The DUF1508 domain-containing protein from Haloarcula poses a mixed chemical problem: its binding site places an acid-rich helix beside strands bearing hydrophobic side chains. The binder, an antibody Fv, has to cover nonpolar surface while accommodating the charges and backbone groups around it. All structures and binding effects here are computed predictions, not experimental findings.

Target sequence: MDARDEPTARLGRRLETALEGALADSVSWTVTTDGPVIARLPDREFAFERADSPNGHRWTVVLRADGSVVSKFGQFETIDDVVETVESLVHSDVRYTVCCDG

Starting design: VH: EVQLLESGGGLVQPGGSLRLSCAASGFTISSNFMSWVRQAPGKGLEWVSSISPLRARTYYADSVKGRFTISRDNSKNTLYLQMNSLRAEDTAVYYCARILVNFGGAAFFLDVWGQGTTVTVSS VL: QAVLTQPASLSASPGASASLTCTLRSGISVGEYNIYWYQQKPGSPPQYLLRYLSDSNKQQGSGVPSRFSGSKDASANAGILLISGLQSEDEADYYCMIFDNFAAVFGGGTKLTVL

Binder residues carry H: for the heavy chain or L: for the light chain, and unprefixed residues belong to the target. Numbering is sequential along each chain. Each variant is compared with the baseline, the best design so far.

Problem: Is binding diminished in the variant with H:Leu54 to Ile and H:Ala106 to Gly?

Solution: Yes, predicted binding is greatly diminished. In the baseline, H:Leu54 rests against His91, while H:Ala106 touches Val70 and makes a backbone hydrogen bond to Ser71. The variant cannot be placed reliably. Isoleucine's earlier branching may fit poorly, or glycine may loosen the loop by removing a methyl group.

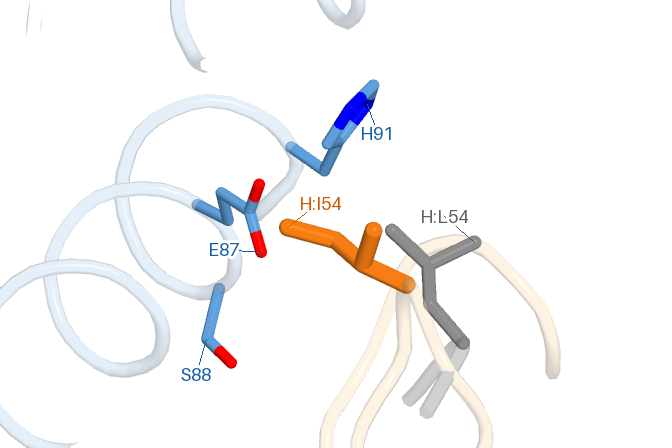
H:Leu54 to Ile near Glu87, Ser88 and His91, with the old side chain gray, the new one orange and target residues blue. Throughout, dashed lines are the polar contacts of just the one model drawn; the description keeps to bonds found in a majority of the models.

Problem: Any binding penalty from H:Ser31 to Asp, H:Pro53 to Tyr and H:Phe103 to Leu?

Solution: Yes, a large predicted penalty. Originally H:Ser31 grazes His91 and Ser92, H:Pro53 sits on Ser88, and H:Phe103 lies among Phe46, Leu89, Val90 and Tyr96. No dependable pose emerges. A bulky tyrosine or added negative charge may suit the acidic helix badly, but no change is isolated.

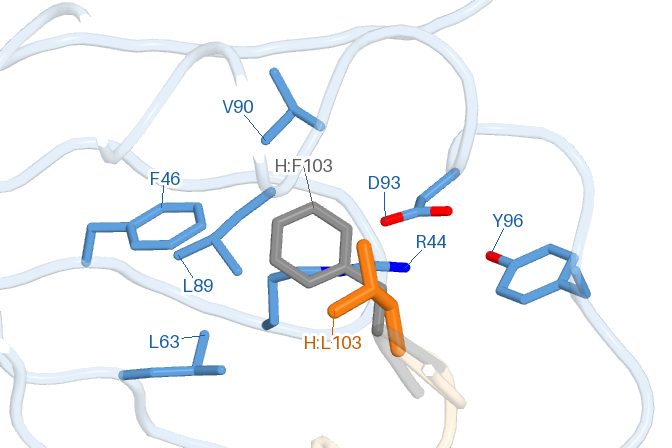
H:Phe103 to Leu among Phe46, Leu89, Val90 and Tyr96.

Problem: How do H:Pro53 to Thr and H:Ala106 to Glu alter recognition of the target?

Solution: Modelled recognition worsens sharply. The original residues meet Ser88 and Val70, and their replacements' contacts are uncertain. Losing proline may relax a useful loop shape, while glutamate would bring charge beside a nonpolar valine.

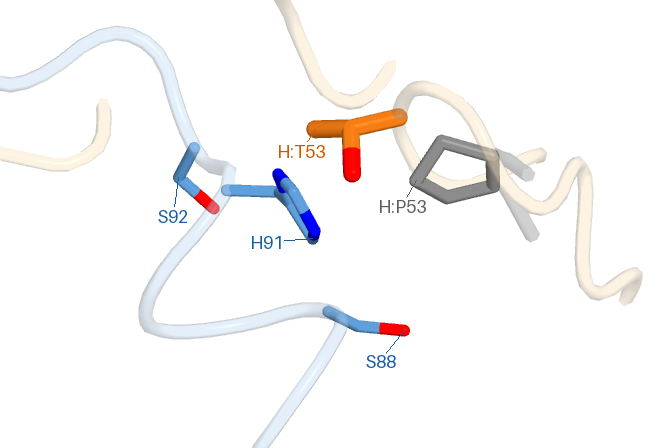
H:Pro53 to Thr beside Ser88, His91 and Ser92.

Problem: How do H:Leu54 to Gln and L:Asn34 to His look for binding?

Solution: Poor; predicted binding deteriorates. Beforehand, H:Leu54 leans on His91 and L:Asn34 only brushes Val70. Polar glutamine may cover the histidine ring less well, though there is no trustworthy pose to confirm this.

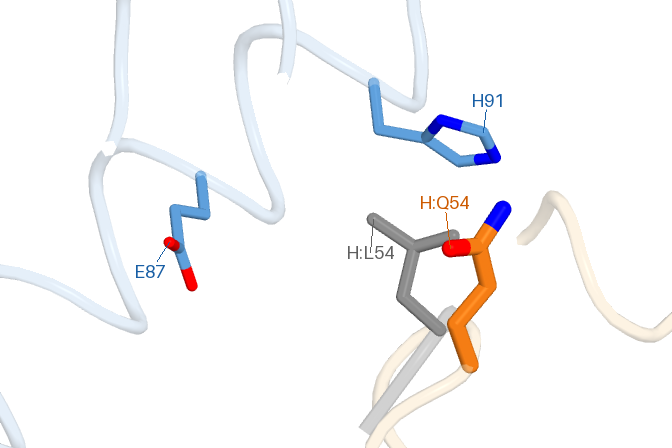
H:Leu54 to Gln near Glu87 and His91, with the variant overlaid on the baseline pose.

Problem: Good or bad for binding: H:Leu54 to Ile with H:Arg57 to Gly?

Solution: Bad, by prediction. H:Arg57 forms salt bridges with Asp81 and Glu84, which glycine cannot supply, and isoleucine may disturb the His91 contact. Lost charge pairing is a plausible cause, but the variant's placement is unresolved.

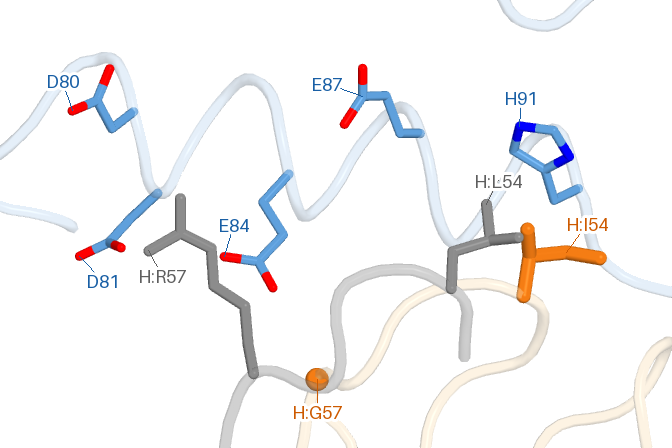
H:Leu54 to Ile and H:Arg57 to Gly near Asp81, Glu84 and His91.

Problem: Is binding diminished by H:Phe103 to Leu with L:Asn57 to Phe?

Solution: No; predicted binding is enhanced, and both changes enter the baseline. H:Leu103 gives up packing against Arg44 and Phe46 but keeps Leu89, Val90, Asp93 and Tyr96, along with its backbone hydrogen bonds. Where L:Asn57 hardly reached Val70, phenylalanine covers both Ala65 and Val70. L:Phe102 also gains Leu89. The added nonpolar coverage may explain the pair's advantage.

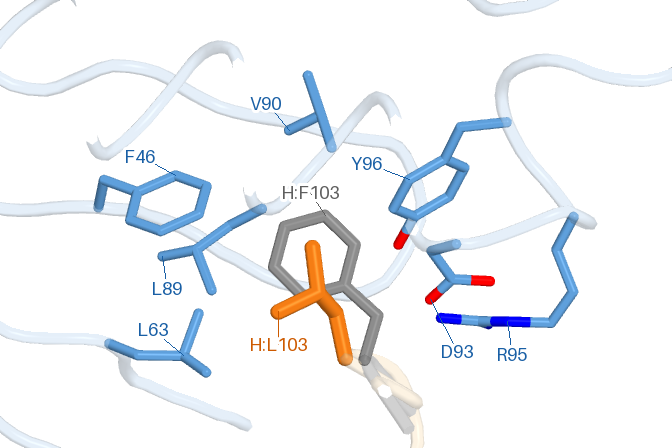
H:Phe103 to Leu surrounded by Leu89, Val90, Asp93 and Tyr96.

Problem: Any binding penalty from H:Ala107 to Leu, L:Asn34 to Gln and L:Phe57 to Asn?

Solution: Essentially none is predicted, and no bonus either, so the baseline stays. Neither residue at H:107 holds a steady target contact. Removing the L:Phe57 ring gives up Ala65 and Val70, but L:Gln34 now lies against Val70 and H:Asn102 hydrogen bonds to Arg95, possibly compensating.

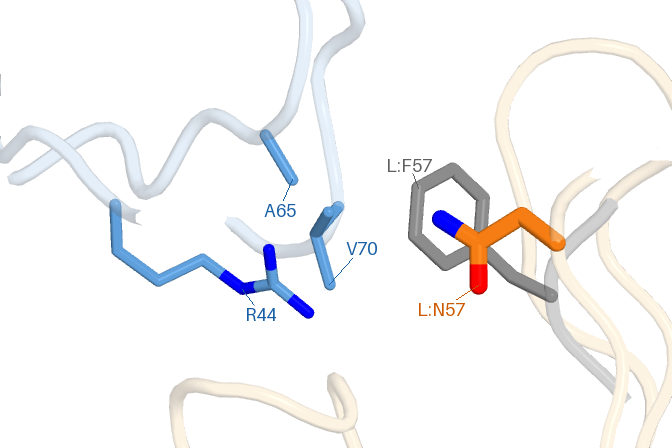
L:Phe57 to Asn near Arg44, Ala65 and Val70.

Problem: How do H:Gly104 to Trp and L:Asn101 to Tyr alter recognition?

Solution: Predicted recognition becomes much worse. H:Gly104 makes a backbone hydrogen bond to Arg44, and L:Asn101 bonds to the backbone of Gly74. Large rings may crowd these close polar contacts, although the variant yields no reliable arrangement.

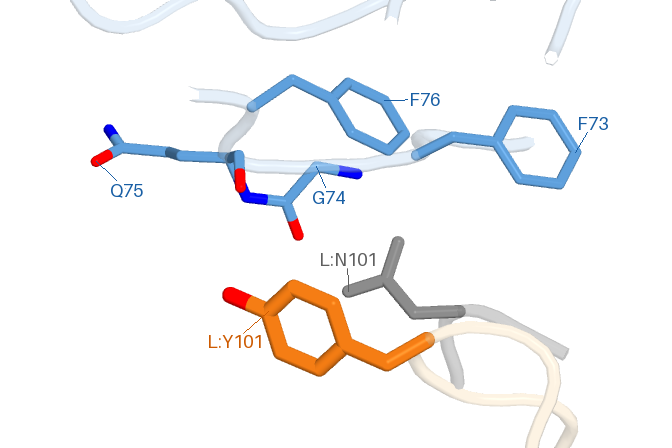
L:Asn101 to Tyr near Phe73, Gly74 and Phe76, with the variant overlaid on the baseline pose.

Problem: How do H:Ser31 to Asn, H:Gly104 to Ser and H:Gly105 to Ala look for binding?

Solution: Promising: computed binding improves, and all three are carried forward. H:Asn31 keeps the hydrogen bond to His91 and adds packing there. H:Ser104 trades the Arg44 bond for contact with Arg95, while H:Ala105 has no lasting target partner. Nearby, H:Val101 gains Asp93 and a backbone-to-backbone hydrogen bond with Val94. Replacing two glycines with small residues may steady the loop for this pairing.

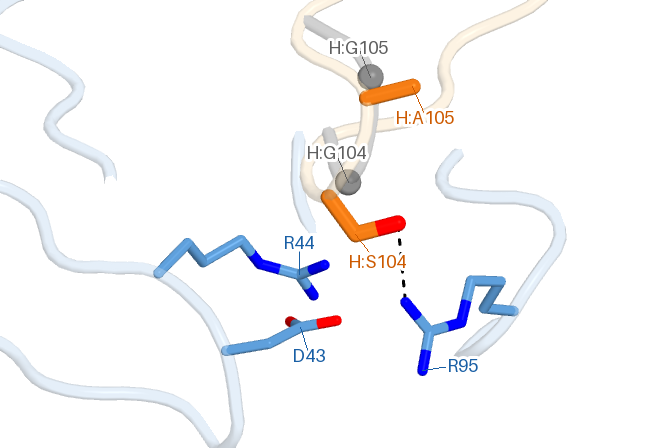
H:Gly104 to Ser and H:Gly105 to Ala near Asp43, Arg44 and Arg95.

Problem: Good or bad for binding: L:Asn34 to Glu with L:Phe99 to Ile?

Solution: Very bad, by prediction. Position L:34 loses its hydrogen bond to the Val70 backbone. Neither residue at L:99 steadily touches the target, but H:Phe108 loses Phe73 and H:Ser104 loses Arg95, suggesting an indirect effect on the heavy-chain loop.

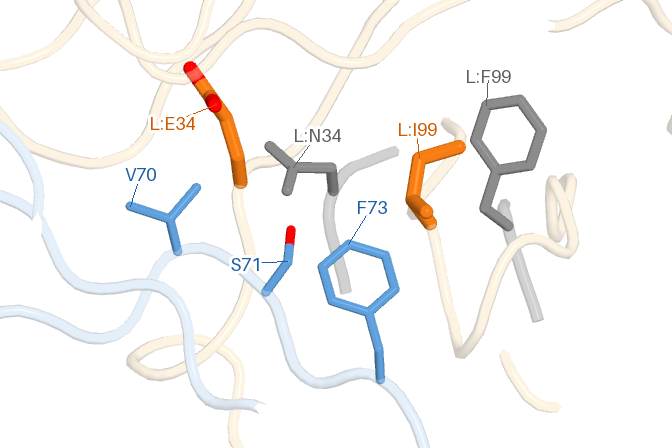
L:Asn34 to Glu and L:Phe99 to Ile near Val70, Ser71 and Phe73.

Problem: Is binding diminished by H:Asn102 to Ser, L:Phe57 to Asn and L:Phe99 to Ile?

Solution: Yes, modelled binding falls steeply. Position H:102 stays marginal and L:99 still lacks a steady contact. L:Asn57 abandons Ala65 and Val70 and merely skims Arg44, while packing on Glu87, His91 and Asp93 thins elsewhere. Uncovering the nonpolar patch probably contributes.

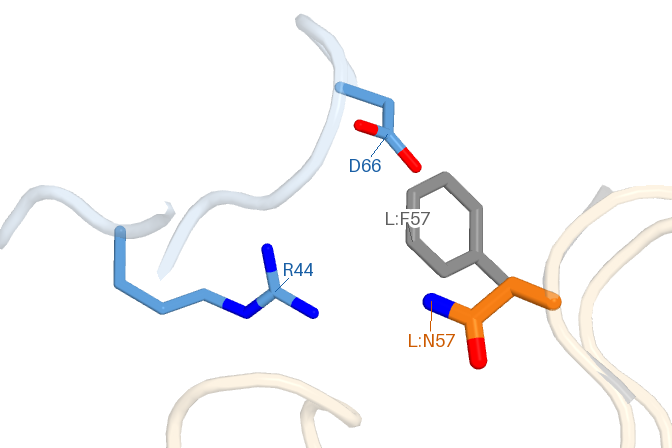
L:Phe57 to Asn near Arg44 and Asp66, with the old binder overlaid on the new pose.

Problem: Any binding penalty from H:Asn102 to Ser with L:Phe99 to Ile?

Solution: Yes, a predicted penalty. H:Ser102 hydrogen bonds to Arg95, which asparagine only grazed, and L:Ile99 has no steady target partner. However, H:Val101 loses Asp93 and Val94, and H:Phe108 loses Phe73. This variant differs from the previous one only in keeping L:Phe57, so its milder setback suggests that the ring helps here.

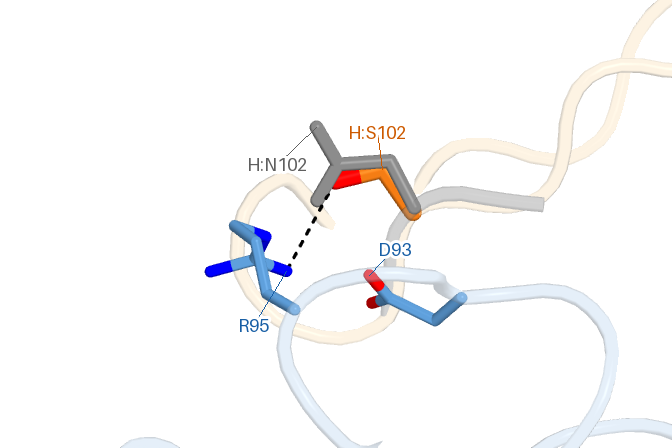
H:Asn102 to Ser beside Asp93 and Arg95.

Problem: How do L:Asn34 to Glu and L:Phe57 to Asn alter recognition?

Solution: Predicted recognition worsens. L:Glu34 drops the Val70 hydrogen bond, and L:Asn57 exchanges nonpolar packing for a hydrogen bond to Asp66. L:Glu32 gains a salt bridge with Lys72, but H:Val101 loses its pairing with Val94. The new polar contacts apparently fail to repay the losses.

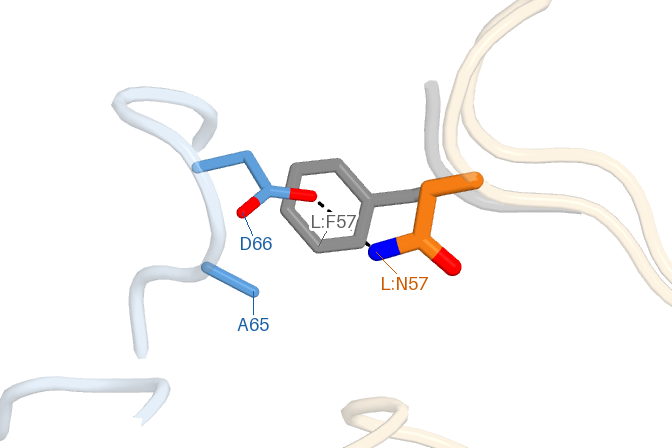
L:Phe57 to Asn near Ala65 and Asp66, with the old binder overlaid on the new pose.

Problem: How do H:Ser52 to Leu, H:Leu54 to Ser and H:Arg55 to Asn look for binding?

Solution: Poor; computed binding deteriorates. H:Leu52 makes fuller contact with Ser88, H:Ser54 hydrogen bonds to it, and H:Asn55 bonds to Glu84. Gone are the leucine's packing on Glu87 and His91, the arginine's salt bridge with Glu87, and the H:Val101 pairing. Neutral hydrogen bonds may be weak substitutes along this acidic helix.

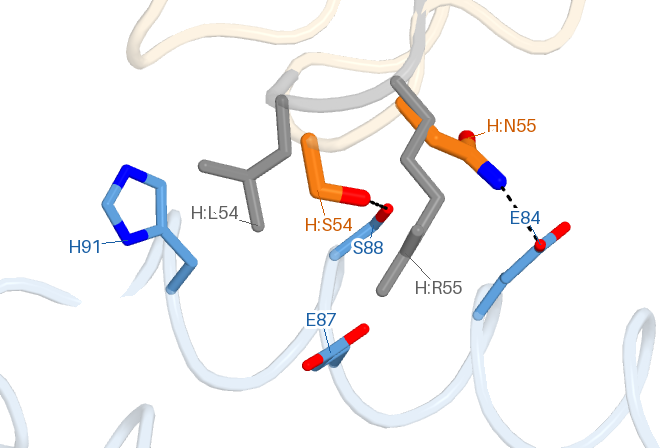
H:Leu54 to Ser and H:Arg55 to Asn near Glu84, Glu87, Ser88 and His91.

Problem: Good or bad for binding: H:Phe108 to Ile with L:Asn34 to Glu?

Solution: Good, by prediction, and both join the baseline. H:Ile108 only brushes Phe73 and Leu89, where the ring sat firmly, but H:Leu103 reaches Leu63, H:Pro53 reaches His91 and H:Arg55 adds a salt bridge with Glu84. L:Glu34 bonds to Val70 backbone to backbone, which requires no charge. Some packing disappears, including H:Leu103 on Leu89 and L:Phe57 on Val70. The smaller isoleucine may let the interface resettle, though neither change can be credited alone.

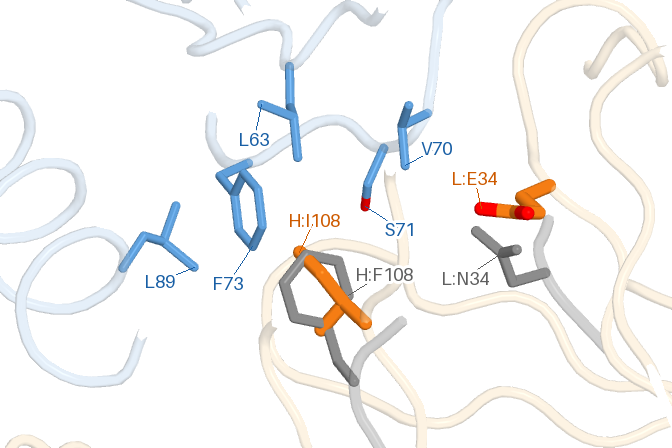
H:Phe108 to Ile and L:Asn34 to Glu near Leu63, Val70, Phe73 and Leu89.

Problem: Is binding diminished by H:Gly26 to Tyr with L:Phe99 to Tyr?

Solution: Yes, predicted binding is greatly diminished. In this baseline, L:Phe99 lies against Phe73 and makes a backbone hydrogen bond to Ser71, and tyrosine preserves both. Position H:26 has no steady contact either way. These local contacts do not explain the result, although H:Val101 and H:Asn102 both lose their hold on Val94.

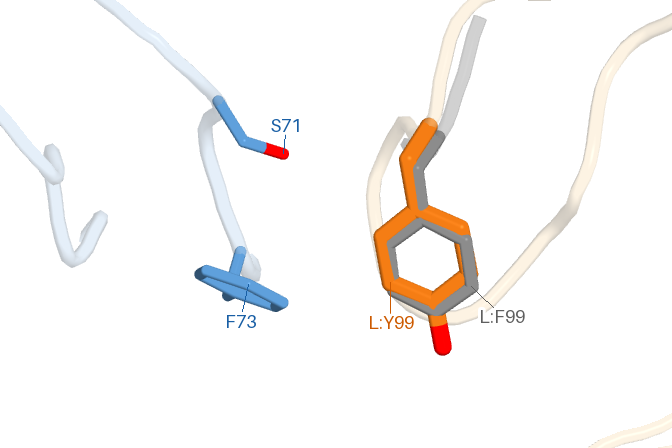
L:Phe99 to Tyr beside Ser71 and Phe73.

Problem: Any binding penalty from H:Asn31 to Ser with L:Phe99 to Ile?

Solution: Yes, a computed penalty. H:Ser31 keeps the His91 hydrogen bond, whereas L:Ile99 loses both the Phe73 packing and the Ser71 bond. The salt bridge from H:Arg55 to Glu84 also goes. A branched side chain probably replaces the flat ring poorly, consistent with every variant containing L:Ile99.

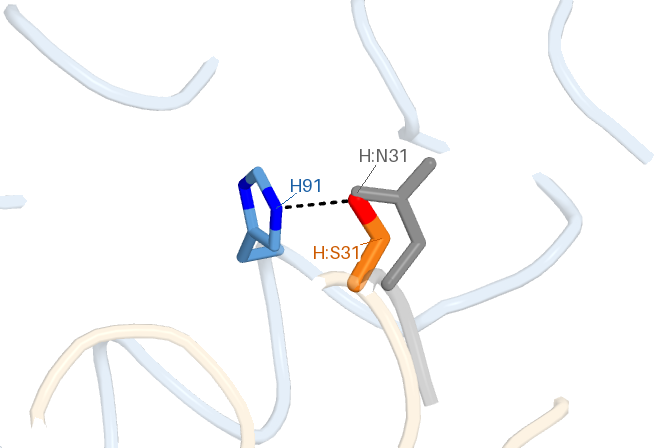
H:Asn31 to Ser beside His91.

The best design overall combines H:Ser31 to Asn, H:Phe103 to Leu, H:Gly104 to Ser, H:Gly105 to Ala, H:Phe108 to Ile, L:Asn34 to Glu and L:Asn57 to Phe. Its predicted binding is far better than the starting design's, with moderate confidence in the modelled interface.

Final design: VH: EVQLLESGGGLVQPGGSLRLSCAASGFTISNNFMSWVRQAPGKGLEWVSSISPLRARTYYADSVKGRFTISRDNSKNTLYLQMNSLRAEDTAVYYCARILVNLSAAAIFLDVWGQGTTVTVSS VL: QAVLTQPASLSASPGASASLTCTLRSGISVGEYEIYWYQQKPGSPPQYLLRYLSDSFKQQGSGVPSRFSGSKDASANAGILLISGLQSEDEADYYCMIFDNFAAVFGGGTKLTVL

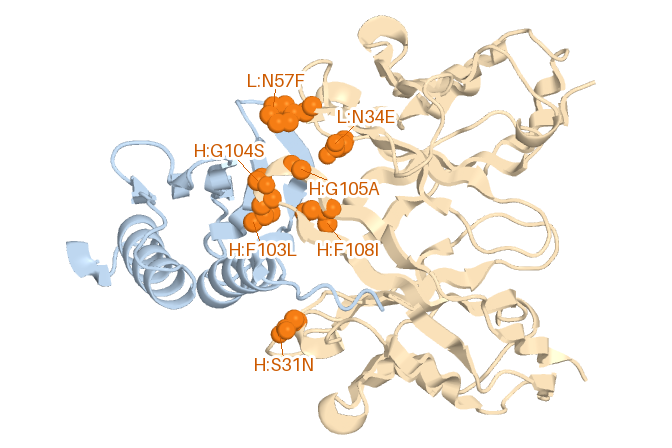
The final complex, with the target pale blue, the binder pale orange and side chains that differ from the start as orange spheres.

Along the target's helix, the predictions favor arginines at H:55 and H:57 facing Asp81, Glu84 and Glu87, with H:Pro53, H:Leu54 and a hydrogen-bonding residue at H:31 around His91. In the central heavy-chain loop, they favor aliphatic side chains at H:103 and H:108, small residues from H:104 to H:106, and backbone pairing between H:Val101 and Val94. Across the strands, they favor phenylalanine at L:57 near Ala65 and at L:99 and L:102 against Phe73, with L:34 and L:Asn101 bonding to the target's backbone.

Because the changes come in groups, the cautions are inferences. The predictions argue against removing the arginines, replacing H:Pro53, H:Leu54, H:Ala106 or L:Phe99, and placing large rings at H:104 and L:101. They also disfavor gaining a hydrogen bond at the expense of nonpolar packing, salt bridges or backbone pairing.